Shaping a nanobody against the acetyltransferase YwnH

The surface this nanobody covers on YwnH, a phosphinothricin acetyltransferase from Pseudomonadota, is largely helical, with strands and loops from both ends of the chain joining in. Charged, polar and oily side chains lie close together here.

The target: MQFTVLPIQEKHIDSFWNAVDSVARERKFLAFLEGPPIASTRSFVLDHIKNNWPQVVALHEEQVIGWCDISPLDRPVFAHVGSLGIGVLAPFRGQGVGEALLSMALQMAREKGLTRIELTVREHNTPAISLYKKYGFVKEGIHKNAVRIDNTYENHIFMALLFE

The starting nanobody: QVQLAESGGGLVQPGGSLRLSCSASGGFDEINIMGWYRQAPGKQRELVASIAGTSVVVTNYADSVKGRFTISRDNVEKRVYLEMNNLKPEDTAVYYCNALRKGKDYWGQGTQVTVSS

Predicted structure:
């Protein structure tokens, strides 16, 4: 299967939103259960481009099939920290797309001078956890009952990668 | 400990070609991101090219070298290469191999590339 990974461009926004919405509606991986309003997604993308924060997409036949973004935290004491989000459309999982996205986003984060990348991941998402460990993310804690869907609780694992 | 060794630098005329090689001892198969950086006198070290992943790889290049330089990874020989074509005087620098393993950077000693008539 052929795909390319590149920094997101404005022309990818609609396809990126569709990909996020699709993964969110699986109710298995993301913190939200459907895509956010398109205007919010547009602002998110444009802010990342403007401020040179990592945001990469994987394209297959000109459609976004996966993404990885690293976003700032709001406080000056966290200026060295990035918060990572990643997703891959179900038909394209298990084919190296997530690794390609993660590796490019991390290299961009390092070029930007970030020294800590952090994320949360659902405890049952073993493939994602394994990928993060392969790249040097270390578990820092477990947030018990951090997610509730249909009156069923799930735990989040908190992980971080420290450069140097 | 990862130890990196570069080779292939030298003096070349403008328009010429060089191939840099980097070997890693102490765990090549566990290195997820490798790259080439360069530093010209009086300038900051800059990324030239990077290669990430072990089986499915992603490459990234500085704009100044796109189309002229190619990074590759050989998992059998346990080496990373930088093929440099159509070299220009502004490519003159010390070139460093870099490996990022689980958040820690490792650097080679550097190899001089000089492009001069």
């Amino acid at each position: 299967m052929q795909f390319t990974v590149l920094p997101i461009q404005e022309k990818h926004i609609d396809s990126f939103w569709n990909a996020v919405d699709s993964v969110a509606r699986e109710r298995k991986f993301l913190a939200f259960l459907e895509g956010p309003p398109i205007a919010s997604t547009r602002s998110f993308v444009l802010d990342h481009i403007k401020n040179n924060w990592p945001q990469v997409v994987a394209l297959h036949e000109e459609q976004v099939i996966g993404w990885c973004d690293i976003s700032p935290l709001d406080r000056p004491v966290f200026a060295h920290v990035g918060s990572l989000g990643i997703g891959v459309l179900a038909p394209f999982r298990g084919q190296g797309v997530g690794e390609a996205l993660l590796s490019m986003a991390l290299q961009m984060a390092r070029e930007k001078g970030l020294t800590r990348i952090e994320l949360t991941v659902r405890e049952h998402n073993t493939p994602a956890i394994s990928l993060y460990k392969k790249y040097g993310f270390v578990k820092e804690g477990i947030h018990k009952n951090a997610v509730r869907i249909d009156n069923t609780y799930e735990n989040h694992i908190f992980m971080a990668l420290l450069f140097e | 400990q990862v130890q990196l060794a570069e080779s292939g630098g030298g003096l070349v005329q403008p328009g010429g070609s060089l191939r840099l090689s980097c070997s890693a001892s102490g765990g090549f198969d566990e290195i997820n991101i490798m790259g080439w950086y360069r530093q010209a006198p009086g300038k900051q070290r800059e990324l030239v090219a990077s290669i990430a992943g072990t089986s499915v790889v992603v490459t990234n290049y500085a704009d100044s070298v796109k189309g002229r330089f190619t990074i590759s990874r050989d998992n059998v020989e346990k080496r990373v290469y930088l093929e440099m074509n159509n070299l220009k005087p502004e490519d003159t620098a010390v070139y460093y191999c870099n490996a990022l393993r689980k958040g820690k950077d490792y650097w080679g000693q550097g190899t001089q590339v000089t492009v001069s008539s």

Every structure here, and every gain, loss or tie, is a computed estimate rather than a measurement. Residues are numbered sequentially, without an antibody scheme. Each mutant makes one swap in the template, the best binder so far.

1. Does R101M give the target a stronger partner than the starting design? Yes, a far stronger one, by prediction. Neither arginine nor methionine at this CDR3 position holds a steady target contact, so the benefit is presumably indirect. Binder Asn32 gains a hydrogen bond to the backbone of target Lys134, binder Ile33 moves from target Tyr135 to Gln107, and binder Tyr37 loses its bond to target Arg110. This mutant becomes the template.

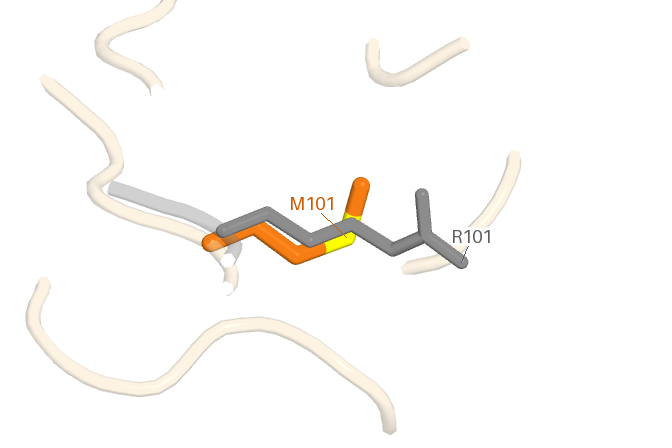
R101M, with the old side chain gray and the new one orange; target residues, blue in other close-ups, are too distant to appear. Dashes in these pictures mark polar contacts in a single prediction; the text goes by what most predictions agree on, which may be fewer bonds.

2. Could S50E cost the binder some of its grip? Yes, the predicted grip loosens greatly. In CDR2, Ser50 rests against target Gln107, whereas the glutamate mutant cannot be placed reliably. A longer, charged side chain may simply not fit.

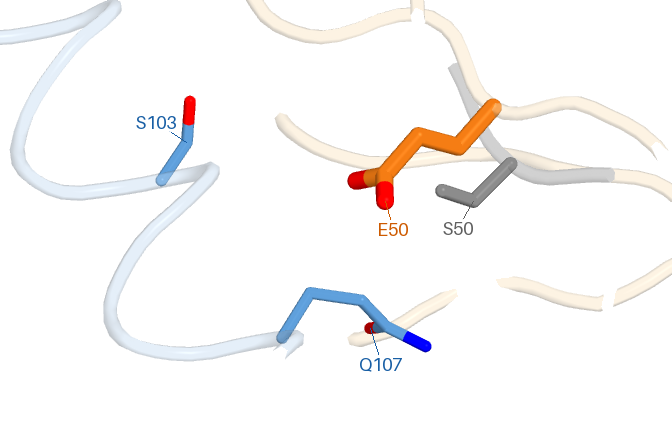
S50E beside target Ser103 and Gln107.

3. Would you expect G103V to help the binder engage? No, it is predicted to hinder engagement severely. Gly103, in CDR3, forms a backbone-to-backbone hydrogen bond with target Glu164. With valine no dependable arrangement emerges, which suggests that this close approach leaves little room for a side chain.

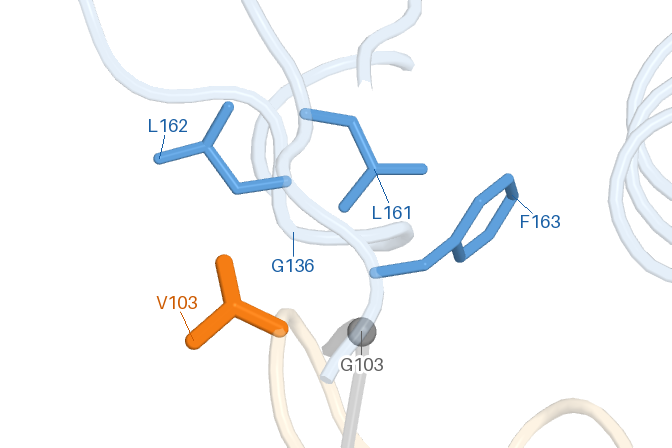
G103V with target Gly136, Leu161, Leu162 and Phe163.

4. Would N98E help or hurt the interaction? Hurt, and badly, in the model. The hydrogen bond from CDR3 Asn98 to target Arg110 becomes a salt bridge, which sounds attractive. But binder Ser50, Thr54 and Val58 lose contacts with target Gln107, Glu99 and Met104, respectively. Accommodating the longer glutamate may pull CDR2 out of place.

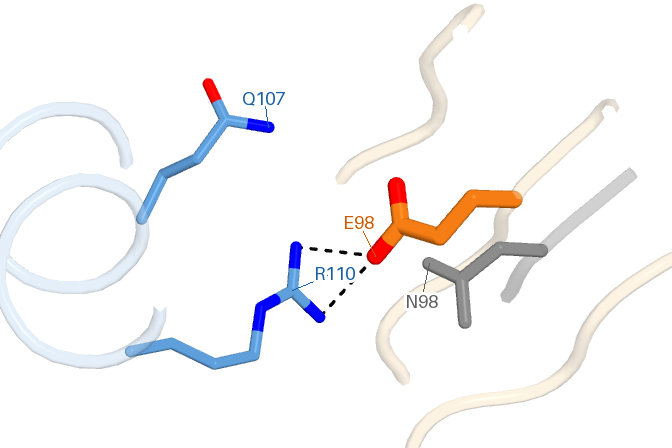
N98E near target Gln107 and Arg110.

5. Does G103S make a stronger partner than the template? No, the prediction is a much weaker one. Serine keeps the backbone bond to target Glu164, yet binder Leu100 leaves target Phe163, binder Ser50 leaves target Gln107, and target Met104 trades binder Val58 for Asn60. Even a small side chain seems to disturb the seating.

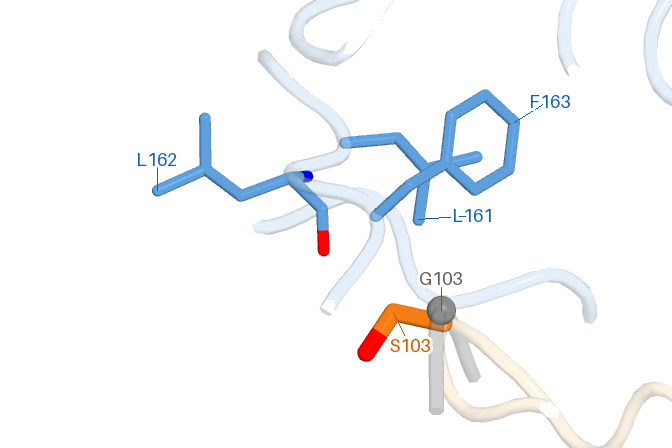
G103S alongside target Leu161, Leu162 and Phe163.

6. Could G103W loosen the binder's hold? Yes, the computed hold weakens sharply. Where glycine bonds to the backbone of target Glu164, tryptophan yields no trustworthy complex. Crowding is a reasonable guess, though there are no contacts to confirm it.

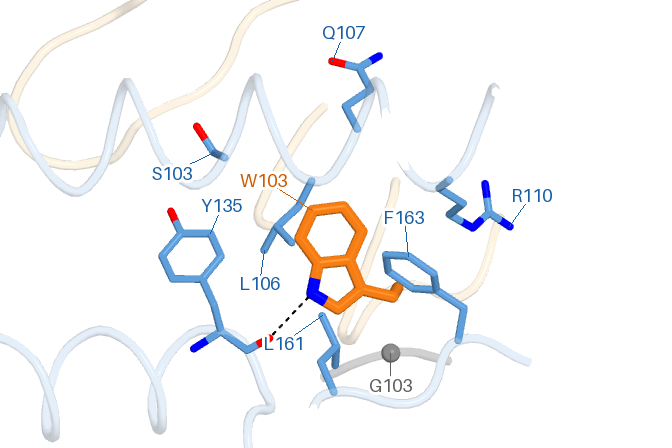
G103W among target residues including Gln107, Arg110, Tyr135 and Phe163.

7. Should S50G help the binder engage? No, it is expected to be a major hindrance. Glycine only grazes target Gln107, against which serine sits snugly. Some packing appears elsewhere, but binder Tyr37 and Asn32 lose their hydrogen bonds to target Gln107 and Lys134. Since glutamate also fares poorly, serine may offer the fitting size and polarity.

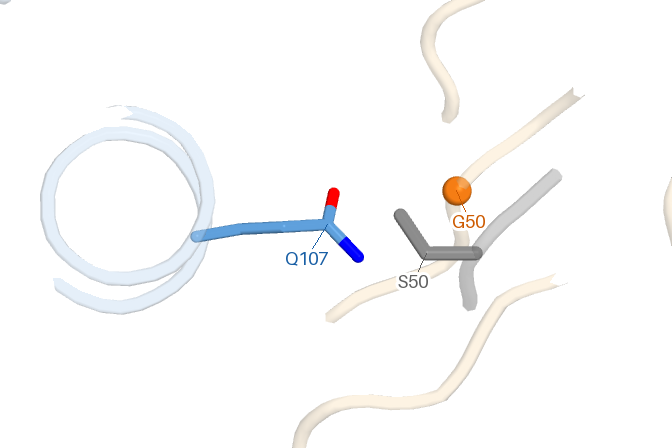
S50G next to target Gln107.

8. Would L100F help or hurt? Neither, really, as computed. Leucine and phenylalanine at this CDR3 position both lie against target Arg110 and Phe163. Either hydrophobic side chain apparently serves, and the template keeps leucine.

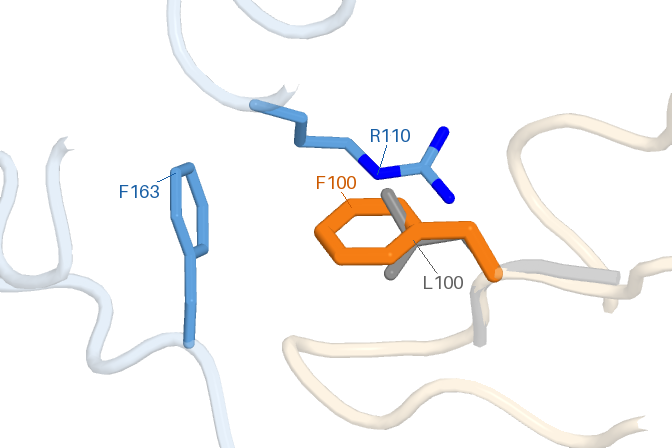
L100F with target Arg110 and Phe163.

9. Does A52G offer the target a stronger partner? Yes, it is predicted to. This CDR2 alanine only brushes target Ser103, and glycine brushes Ser103 and Gln107. Around it, however, binder Ser50 gains a hydrogen bond to target Gln107, and the backbone of binder Gly53 gains one to target Ser103. Binder Tyr37 exchanges its bonds to target Gln107 and Glu111 for one to Arg110. Removing the methyl may let the loop settle, and the swap joins the template.

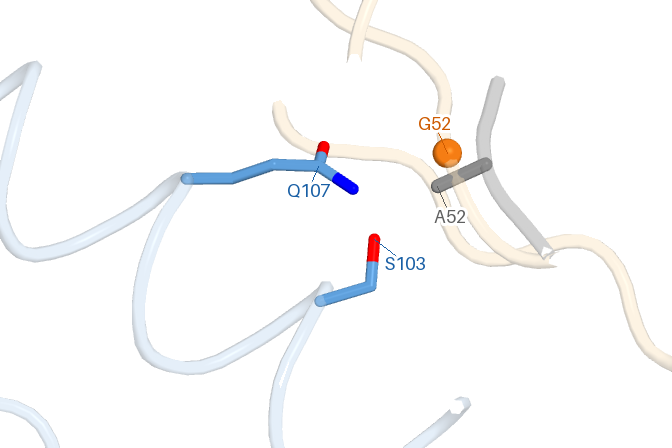
A52G beside target Ser103 and Gln107.

10. Could V56W cost the binder some grip? Yes, the modelled grip loosens. Val56, in CDR2, nestles against target Phe3 and Ala100, while tryptophan finds no lasting contact. Despite gains elsewhere, binder Ser50 and Val58 lose hydrogen bonds to target Gln107. This oily patch seems to suit a compact side chain.

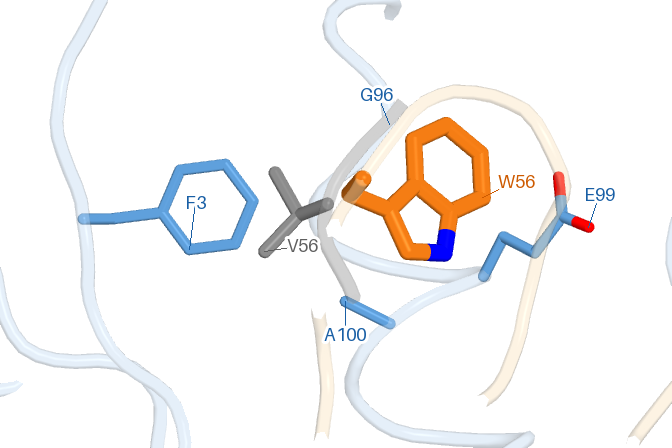
V56W with target Phe3, Gly96, Glu99 and Ala100.

11. Would you expect I51T to aid engagement? No, predicted engagement suffers greatly. Both residues scarcely reach target Gln107, but their CDR2 neighbors lose contacts: Ser50 its packing with target Gln107, and Gly53 and Val58 their hold on target Ser103. Isoleucine probably supports the loop from within.

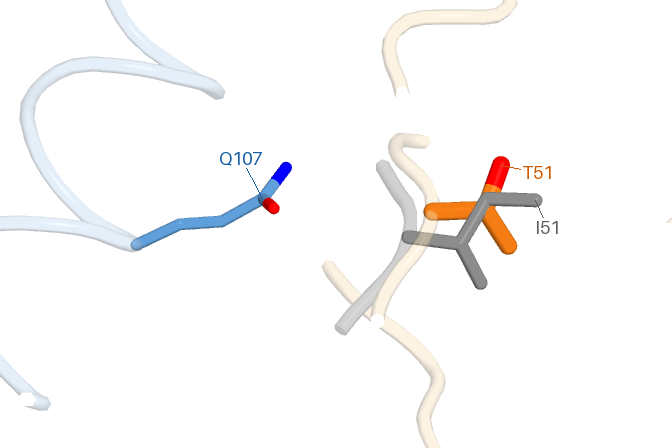
I51T near target Gln107.

12. Would G53N help or hurt the interaction? Help, according to the model. The backbone bond from this CDR2 glycine to target Ser103 disappears, and asparagine only skims target Glu99 and Tyr135. Binder Thr54 loses its hydrogen bond to target Glu99 but settles against Ala100, while binder Asn60 meets target Met108. The new packing may contribute, though the contacts do not clearly explain the gain. The template takes up Asn53.

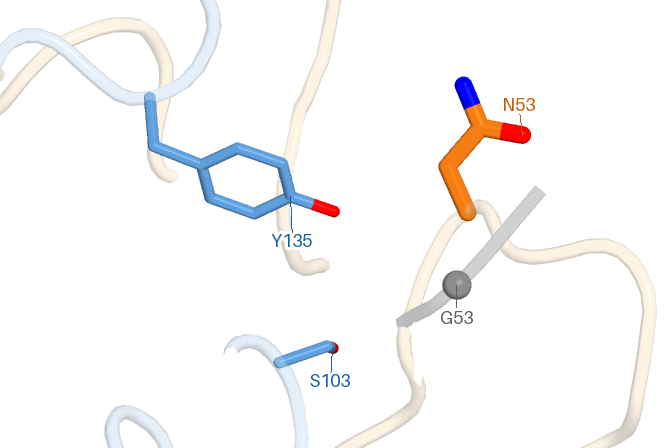
G53N with target Ser103 and Tyr135.

13. Does I51G make a stronger partner than this template? No, a far weaker one is predicted. Contact with target Gln107 stays marginal. Binder Lys102 gains target Tyr135, but binder Val58 and Asn60 part from target Val5 and Met108. As with threonine, lost hydrophobic support for CDR2 is a plausible cause.

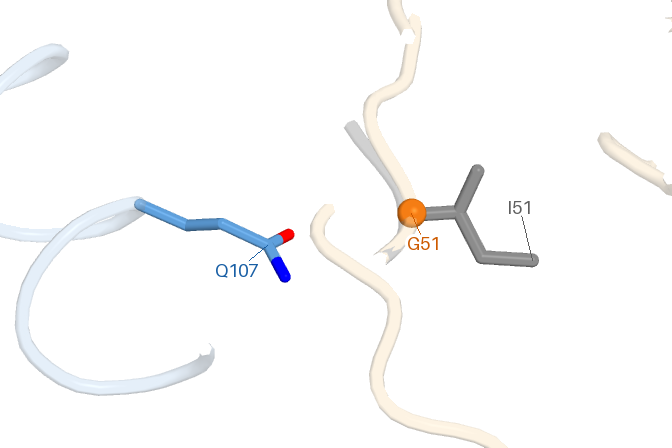
I51G near target Gln107.

14. Could T54R weaken the grip? Yes, the computed grip slackens considerably. Thr54, in CDR2, fits against target Glu99 and Ala100. You might imagine arginine pairing with that glutamate, but it makes no stable target contact, and binder Asn60 slips from target Met108 to Met104. A complementary charge nearby does not guarantee a salt bridge.

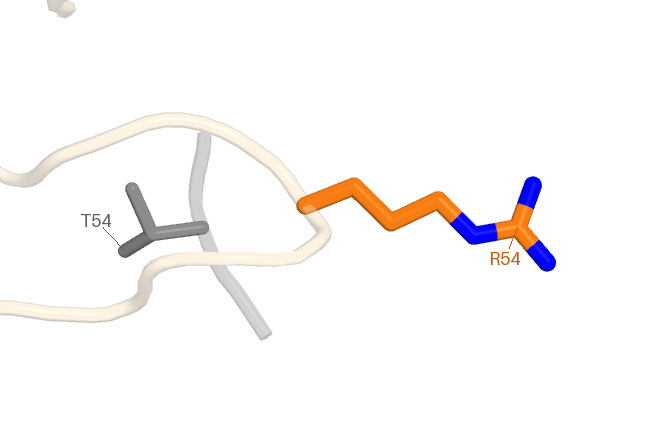
T54R, with the old binder laid onto the new pose and no target residue near enough to draw.

15. Should G103L help the binder engage? No, the model has it hindering engagement heavily. In the current template, Gly103 only lightly touches target Tyr135 and the stretch from Leu161 to Glu164, yet the leucine mutant finds no convincing placement. Glycine's smallness or backbone freedom seems to matter even without the earlier hydrogen bond.

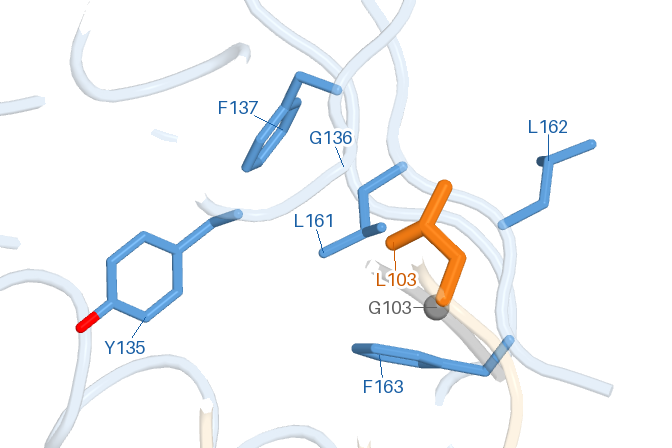
G103L laid onto the earlier design's pose, with target residues including Tyr135, Phe137, Leu161 and Phe163.

16. Would N53R help or hurt? Hurt, by a wide predicted margin. Asparagine's faint contacts give way to a positive charge close to target Lys134, and binder Asn60 loses target Met108. Repulsion between like charges is a likely contributor.

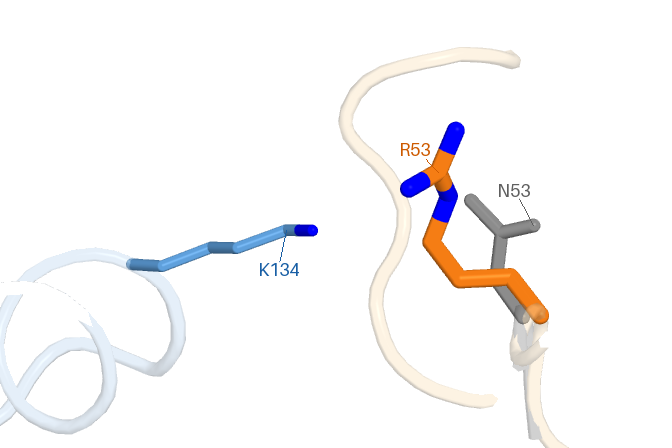
N53R beside target Lys134.

17. Does T54Y give the target a stronger partner? No, a much weaker one, as modelled. Tyrosine gives up threonine's packing against target Glu99 and Ala100 without a steady replacement, and binder Asn60 again loses target Met108. Like arginine, it may be too large for the spot.

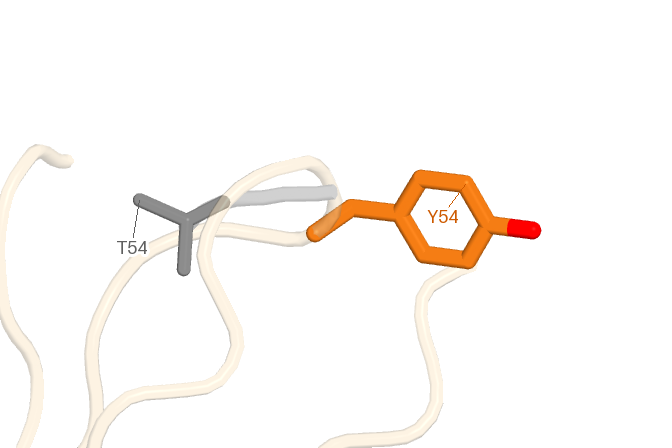
T54Y, with the old binder laid onto the new pose and no target residue within drawing range.

18. Could N32Q cost the binder some of its hold? Yes, the predicted hold weakens. In CDR1, both amides bond to the backbone of target Lys134 and lean on Tyr135. The only contact lost is between binder Lys102 and target Gly136, so the extra methylene may nudge CDR3. Asn32 stays.

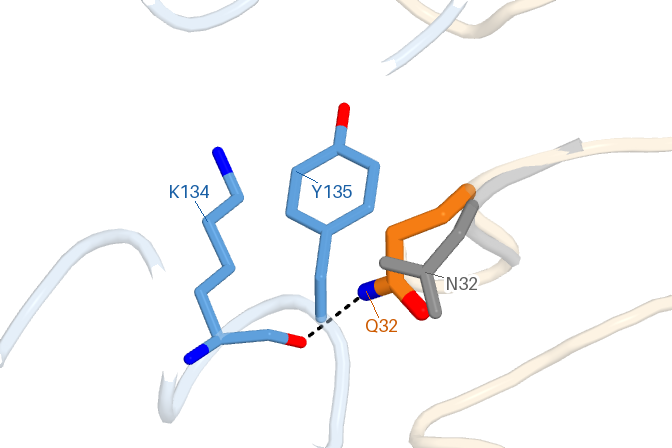
N32Q with target Lys134 and Tyr135.

The best design overall carries R101M+A52G+G53N. It is predicted to bind far better than the start, with a confidently modelled interface.

Its sequence: QVQLAESGGGLVQPGGSLRLSCSASGGFDEINIMGWYRQAPGKQRELVASIGNTSVVVTNYADSVKGRFTISRDNVEKRVYLEMNNLKPEDTAVYYCNALMKGKDYWGQGTQVTVSS

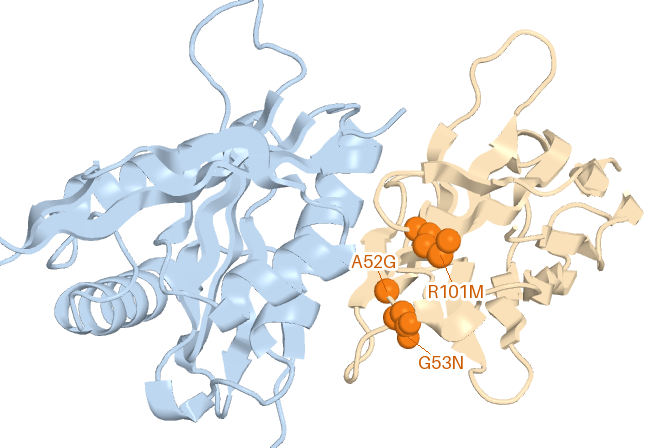
The whole final complex, with the target pale blue, the binder pale orange and the side chains changed by R101M+A52G+G53N as orange spheres.

So what does this target want? The predictions favor polar partners for its helical face: binder Ser50, Asn60 and the Val58 backbone for target Gln107; binder Tyr37, Asn98 and Asp105 for target Arg110; and binder Asn60 for target Glu111, with binder Leu47 packed alongside. They favor compact side chains at binder Thr54, Val56 and Val58, which together cover target Phe3, Val5, Glu99, Ala100 and Met104. Leucine or phenylalanine suits binder position 100, against target Arg110 and Phe163, and the shorter amide suits binder position 32, by target Lys134 and Tyr135.

Binder positions with little direct contact matter too, and there the predictions prefer Ile51, Gly52, Asn53, Met101 and Gly103. They argue against bulk at binder positions 54 and 56, glutamate at 50 or 98, arginine at 53, trimming Ser50 or Ile51, and every side chain tried at 103.